# Reading a minibinder interface, mutation by mutation

The target is a beta-lactamase hydrolase-like protein from Vibrio.

Target sequence: MTIRIVPLTEALSVAGQIEPSDLTSIADSGFKTLICNRPDGEGEEQPLNKELAILAKQLGMTFIEQPVTSGAITKADIAQFADILHTAQTPILAFCRTGTRCSTLWVEASNDLGSRAARRDTATSLGFSIPS

Starting minibinder sequence: GNSSSRLRRKGDYYYYDFEYRDKKGKRRQIKLYLKKKNYYKLLILIILLKNGNFEAYEELKSQ

Predicted starting complex, target first:
Amino acid sequence: MTIRIVPLTEALSVAGQIEPSDLTSIADSGFKTLICNRPDGEGEEQPLNKELAILAKQLGMTFIEQPVTSGAITKADIAQFADILHTAQTPILAFCRTGTRCSTLWVEASNDLGSRAARRDTATSLGFSIPS
Amino acid sequence: GNSSSRLRRKGDYYYYDFEYRDKKGKRRQIKLYLKKKNYYKLLILIILLKNGNFEAYEELKSQ
Repeated sequence: MTIRIVPLTEALSVAGQIEPSDLTSIADSGFKTLICNRPDGEGEEQPLNKELAILAKQLGMTFIEQPVTSGAITKADIAQFADILHTAQTPILAFCRTGTRCSTLWVEASNDLGSRAARRDTATSLGFSIPS
Repeated sequence: GNSSSRLRRKGDYYYYDFEYRDKKGKRRQIKLYLKKKNYYKLLILIILLKNGNFEAYEELKSQ
């Protein structure tokens, strides 16, 4: 496994773009749910999300597509991500291009100002540039 | 297995040969070739074959 998986909590980790060859190792690491926050067609050499989903399912994981565009994350996106985190089987791996969108959604999914600030500090310390 | 040794590139195509034995013990071969721009689809097809997920393989291949 050559991808960098970054734990945010005991239940949620984030990563950049996943390739098909990563999925076996992700499943073997015990992840039960994959969340894709990256729309198809952002990069020239990007796996199709529906094809990744087929393989993830065959490896025993749930695959959830919630694509969001950088700089265009809405309140509805944040609410949907929060709902997925509360209902999906853990541990969860969320991925986008670099992990930044996933981390931003996680930070914003807190309804408490203190918790949101703490989450922002955590993500920043791990190297993610979270928009203010 | 040894499927990585069976993946070859010639020009704009990748080629992959997969051998298996069917339920009656007979040797069978699946030959795949896809353009290099479909490389990730090919990798998924290969993984499905190696894992014995022939139903998912056929579904994806037909797309």

Every structure and binding outcome here comes from computation rather than experimental measurement.

## 1. p.Leu43Phe + p.Leu48Ile

Both leucines sit in the binder's first helix, where Leu43 grazes target Pro20 and Leu48 rests against target Gln58. The mutant ranks far lower than the starting design and is dropped.

No reliable bound arrangement emerges. The larger ring at 43 or the altered branching at 48 could spoil the fit, but their effects cannot be separated.

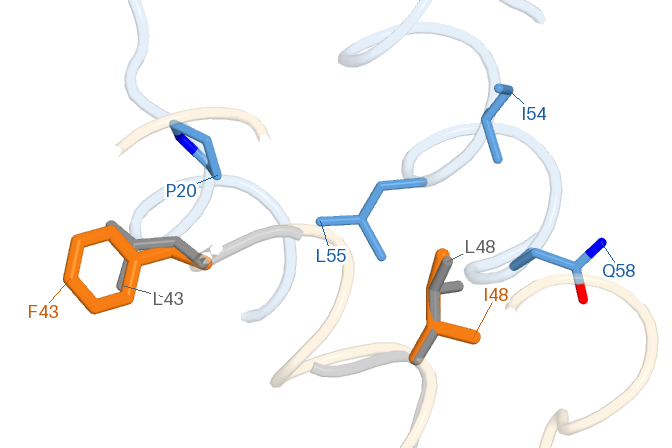
p.Leu43Phe + p.Leu48Ile laid onto the earlier pose, with old side chains in gray, new ones in orange, and target Pro20, Ile54, Leu55 and Gln58 in blue. Dashes in these pictures mark polar contacts in a single prediction; the discussion ignores those that don't recur across predictions.

## 2. p.Leu43Gln

Binder Leu43, only just reaching target Pro20, becomes a polar glutamine. Predicted binding is stronger, making this the best design so far.

Gln43 settles more fully against Pro20. Glutamine may suit a partly exposed position, since its methylene groups can meet the proline ring while its amide faces water.

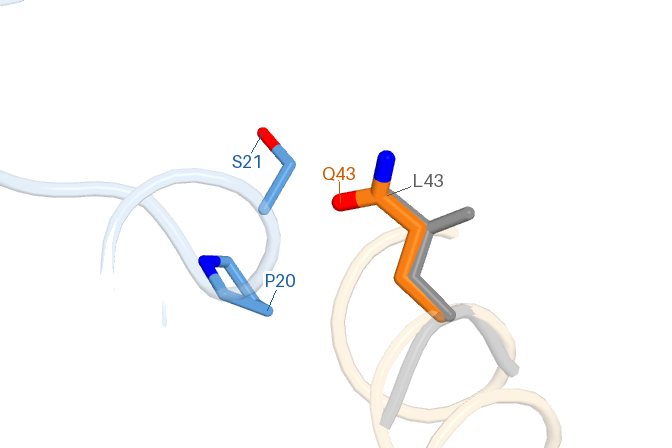
p.Leu43Gln beside target Pro20 and Ser21.

## 3. p.Tyr40Thr + p.Leu60Glu

Tyr40, in the binder's first helix, hydrogen-bonds to target Glu19 and lies against Glu19, Pro20, Glu45, Gln46 and Pro47. Leu60, in its second helix, touches target Glu51 and Ile54. The calculation strongly disfavors the mutant, and neither mutation is kept.

The binder cannot be placed with confidence. Threonine is probably too short to cover the tyrosine's patch, and glutamate would bring a negative charge near target Glu51. Either could contribute.

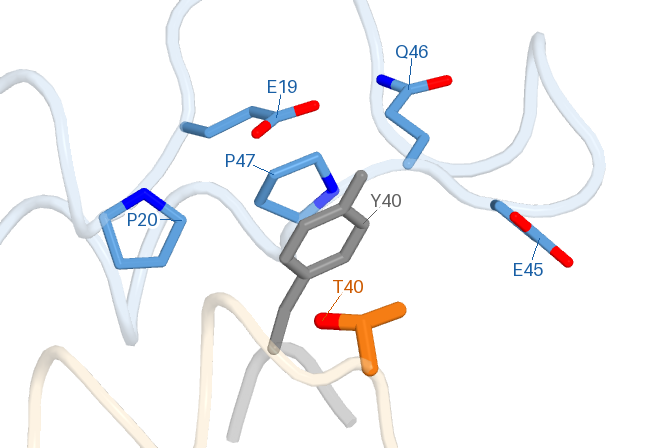
p.Tyr40Thr laid onto the earlier pose, with target Glu19, Pro20, Glu45, Gln46 and Pro47.

## 4. p.Tyr40Leu + p.Leu60Gln

Leucine replaces the binder's ring across the target's Glu19 and Glu45 loops, while glutamine replaces its leucine against target Glu51 and Ile54. This pair is predicted to bind much more weakly and is set aside.

Again there is no dependable model of the complex. Keeping position 40 hydrophobic and position 60 uncharged is not enough, which suggests that at least one needs a more specific fit.

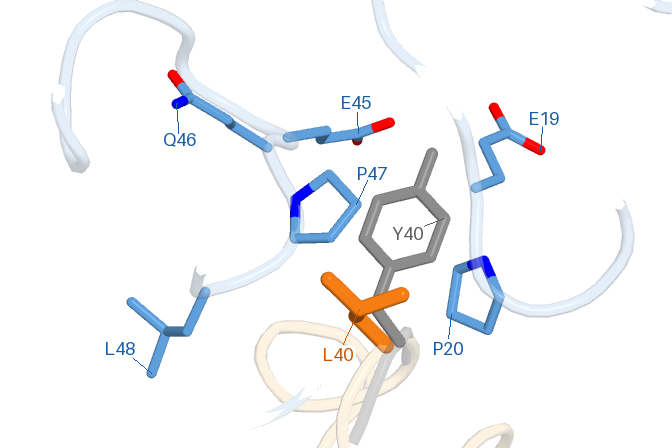
p.Tyr40Leu laid onto the earlier pose, with target Glu19, Pro20 and Glu45 through Leu48.

## 5. p.Asn53Leu

Asn53 lies in the loop between the binder's helices. In the best design so far, it touches and hydrogen-bonds to target Gln58. With leucine here the ranking is about the same, so asparagine stays.

Leu53 still meets Gln58 but cannot make the hydrogen bond, and binder Leu60 loses contact with target Ile54. The bond may be worth little, or nonpolar contact may compensate for it.

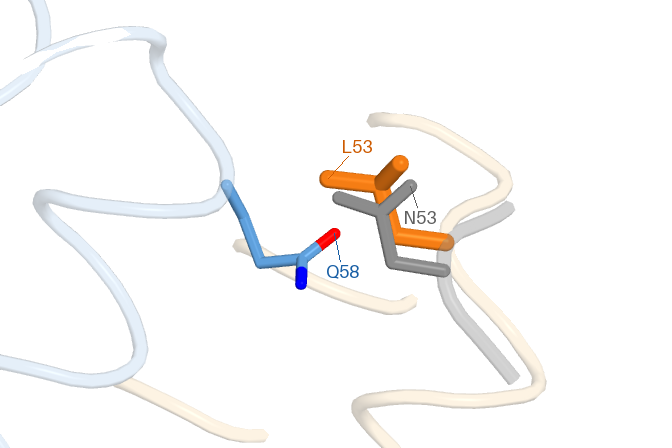
p.Asn53Leu next to target Gln58.

## 6. p.Lys41Tyr + p.Asn53His

Aromatic rings replace binder Lys41, which leans from the first helix onto target Glu51, and binder Asn53, the hydrogen-bond partner of target Gln58. Predicted binding is far weaker, and both mutations are discarded.

The placement is too uncertain to read contacts from. Losing a flexible, positive side chain near Glu51 is a plausible cost, although the histidine could also be responsible.

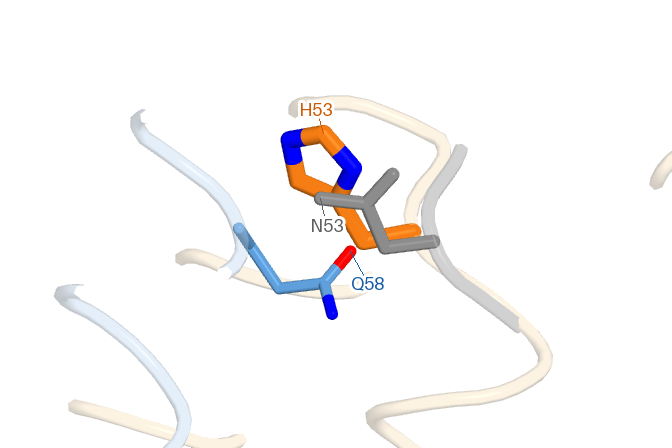
p.Asn53His with target Gln58.

## 7. p.Asn53Ser + p.Lys61Met

Binder Asn53, bonded to target Gln58, shrinks to serine. Lys61, in the binder's second helix and without a steady target contact, becomes methionine. The mutant ranks higher, and both mutations enter the best design so far.

Ser53 preserves the contact and hydrogen bond with Gln58, Met61 makes no consistent contact, and binder Glu59 now reaches target Ile54. A smaller loop residue or a changed helix surface might let the second helix settle differently, but neither mutation can be credited alone.

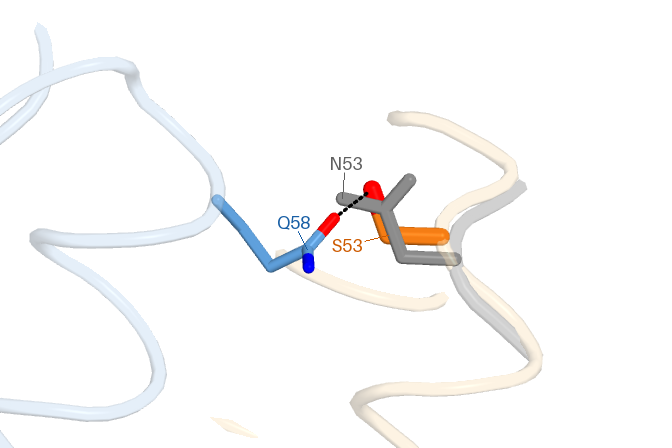
p.Asn53Ser beside target Gln58.

## 8. p.Tyr40Arg + p.Lys41Arg

Arginines replace binder Tyr40, spread over the target's loops around Pro20 and Pro47, and binder Lys41, against target Glu51. The pair is disfavored by the calculation and is not carried forward.

Arg40 forms a salt bridge with target Glu19, hydrogen-bonds to the Glu45 backbone and touches Pro47. Arg41 keeps its Glu51 contact and adds a salt bridge. However, position 40 no longer covers Pro20 or Gln46. Charged groups must shed water to pair up, so the new bridges may not repay the loss of the ring's broad contact.

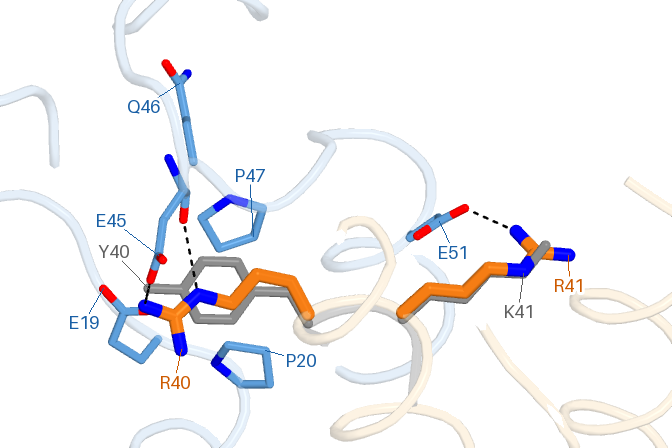
p.Tyr40Arg + p.Lys41Arg among target Glu19, Pro20, Glu45, Gln46, Pro47 and Glu51.

## 9. p.Ala56Gln

Ala56, a small residue in the binder's second helix, sits against target Gln58. The glutamine mutant is predicted to bind more weakly, so alanine remains.

Gln56 touches both Ile54 and Gln58 on the target, and binder Asn51 gains a hydrogen bond to Gln58. These added contacts do not explain the decline. Perhaps a long polar side chain is costly to accommodate where a methyl group fits.

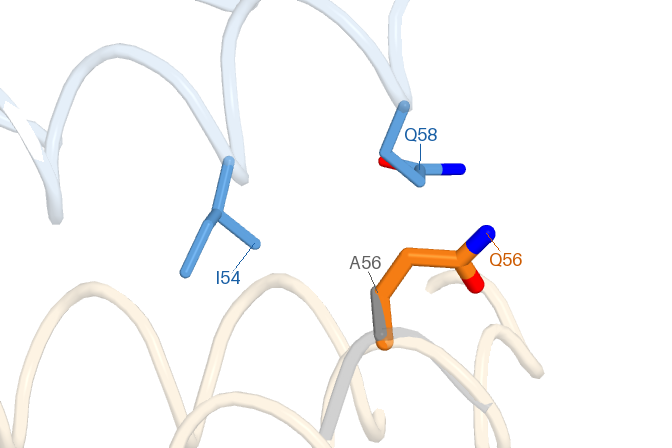
p.Ala56Gln with target Ile54 and Gln58.

## 10. p.Ser53Met

The binder's loop serine, which touches and hydrogen-bonds to target Gln58, becomes methionine. Predicted binding is essentially unchanged, and Ser53 is retained.

Met53 keeps the contact without the hydrogen bond. Together with the earlier leucine, this suggests that the position tolerates varied side chains and that the bond is dispensable.

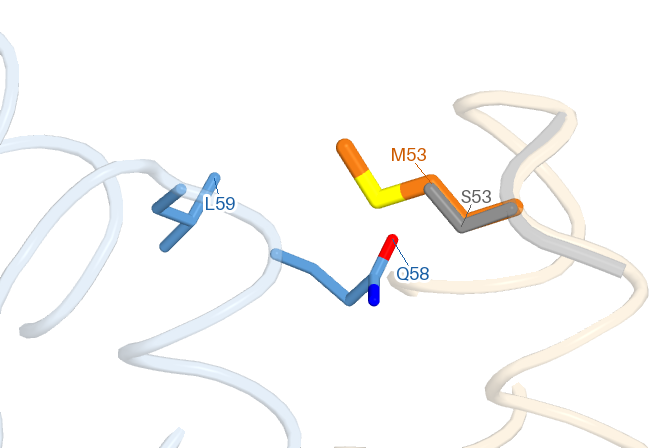
p.Ser53Met near target Gln58 and Leu59.

## 11. p.Tyr40Ile

Binder Tyr40, with its hydrogen bond to target Glu19 and its wide footprint on the neighboring loops, now changes alone. The mutant ranks lower and is not kept.

Ile40 still reaches target Pro20, Glu45, Gln46 and Pro47 but loses Glu19 entirely, and binder Gln43 slips off Pro20. A hydrophobic side chain apparently does part of the job, while tyrosine adds the reach and hydroxyl group to engage Glu19.

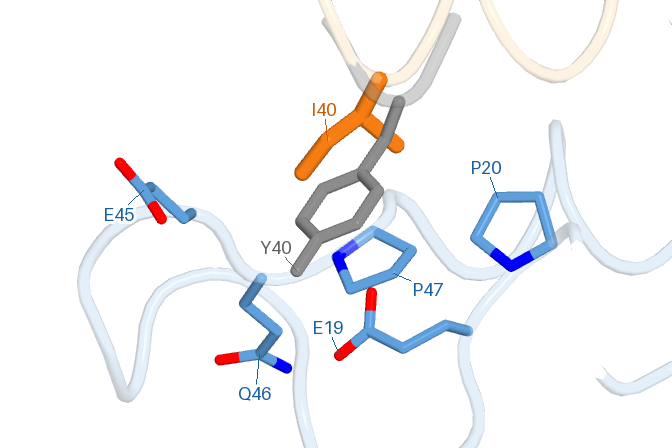
p.Tyr40Ile with target Glu19, Pro20, Glu45, Gln46 and Pro47.

## 12. p.Ile44Thr

Ile44, in the binder's first helix, nestles among target Pro20, Glu51 and Leu55. Threonine makes predicted binding much weaker, so isoleucine stays.

Thr44 holds on to Glu51 only. It branches like isoleucine but is smaller and polar, and the lost partners, Pro20 and Leu55, are both nonpolar. Filling this hydrophobic patch therefore looks central to the interface.

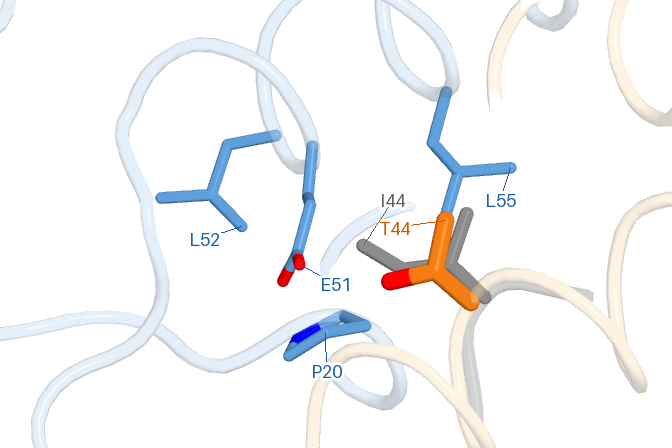
p.Ile44Thr among target Pro20, Glu51, Leu52 and Leu55.

## 13. p.Lys41Met + p.Ile44Phe

Binder Lys41, beside target Glu51, loses its charge, while binder Ile44, against target Pro20, Glu51 and Leu55, becomes aromatic. The calculation heavily disfavors the combination, and it is dropped.

No trustworthy bound structure results. Phenylalanine may be too bulky for the space isoleucine fills, though removing the positive charge near Glu51 could matter too.

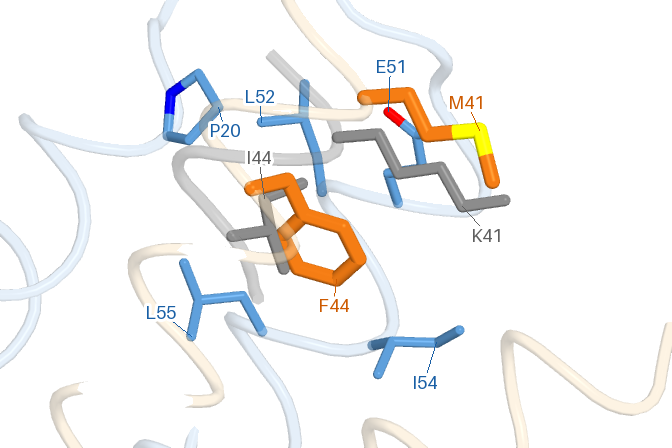
p.Lys41Met + p.Ile44Phe with target Pro20, Glu51, Leu52, Ile54 and Leu55.

## 14. p.Leu45Ile

Leu45 belongs to the binder's first helix and has no lasting contact with the target. The isoleucine mutant is predicted to bind more tightly and becomes the best design so far.

Ile45 has no lasting target contact either, so the contacts offer no explanation. An indirect effect on the binder's own packing is possible.

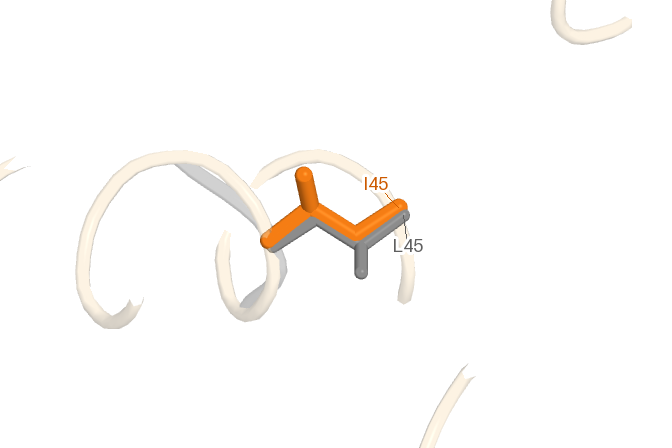
p.Leu45Ile, with no target residue close enough to be drawn.

## 15. p.Leu60Phe

Leu60, which links the binder's second helix to target Glu51 and Ile54, becomes a larger hydrophobic residue. The mutant ranks far lower, and leucine is kept.

Phe60 touches the same partners, and binder Gln43 gains a hydrogen bond to the backbone of target Ser21. Meanwhile, binder Lys41, Ser53 and Glu59 stop resting against target Glu51, Gln58 and Ile54, respectively. Such scattered losses suggest that the ring shifts how the whole binder sits.

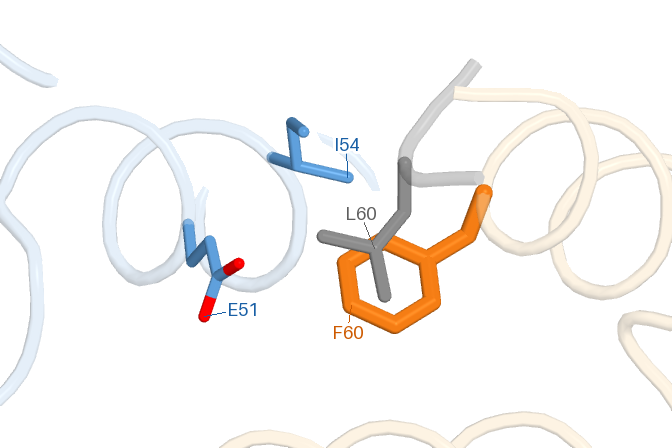
p.Leu60Phe beside target Glu51 and Ile54.

## 16. p.Gln43Leu + p.Ala56His

Binder Gln43, against target Pro20, returns to leucine, and binder Ala56, against target Gln58, becomes histidine. Predicted binding is much weaker, and neither mutation is adopted.

The complex cannot be modelled confidently. Both changes are plausible contributors, since leucine at 43 ranks below glutamine in mutant 2, and a larger residue at 56 is disfavored in mutant 9.

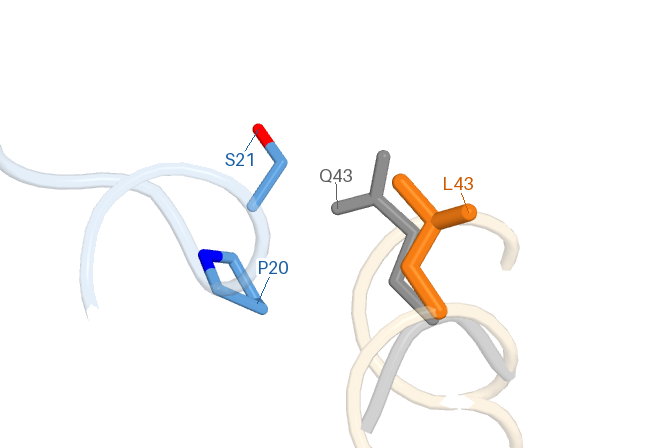
p.Gln43Leu laid onto the earlier pose, with target Pro20 and Ser21.

## What this target wants from a binder

The best design overall is mutant 14, carrying p.Leu43Gln + p.Leu45Ile + p.Asn53Ser + p.Lys61Met. It ranks far higher than the start, and its interface is predicted with confidence.

Final sequence: GNSSSRLRRKGDYYYYDFEYRDKKGKRRQIKLYLKKKNYYKLQIIIILLKNGSFEAYEELMSQ

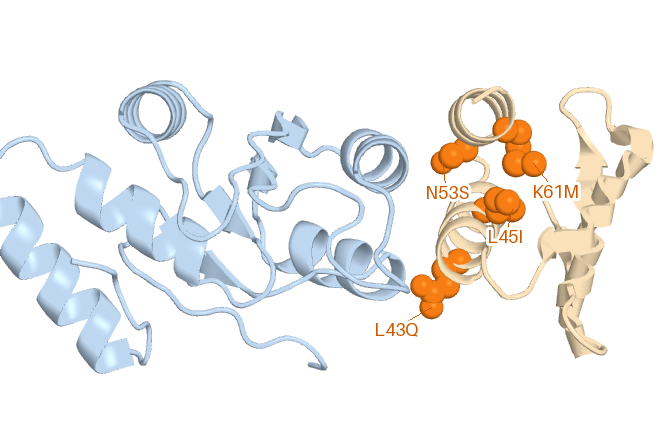
The whole final complex, with the target in pale blue, the binder in pale orange and side chains that differ from the start as orange spheres.

The predictions favor a first helix that covers the target's nonpolar Pro20 and Leu55 with binder Ile44 and Ile47, while binder Leu48 extends the contact across Leu55 and Gln58. Of these, only Ile44 is tested alone, and it appears to need its hydrophobic bulk. Tyrosine is preferred at 40, where it spans the target's loops and bonds to Glu19. Glutamine is favored over leucine at 43. Lys41 remains beside target Glu51, though its own contribution is never isolated.

On the binder's second helix, the calculation prefers a small alanine at 56, facing target Gln58, and leucine at 60, facing target Glu51 and Ile54. Binder Glu59 and Gln63 also touch Ile54, and Gln63 reaches target Lys50. Loop position 53 accepts polar or nonpolar residues, and isoleucine is favored at 45 despite having no steady target contact.

The predictions argue against a small polar residue at 44, extra bulk at 56 or 60, and trading Tyr40 and Lys41 together for salt-bridging arginines. On this surface, they appear to reward side chains that fit more than added polar bonds.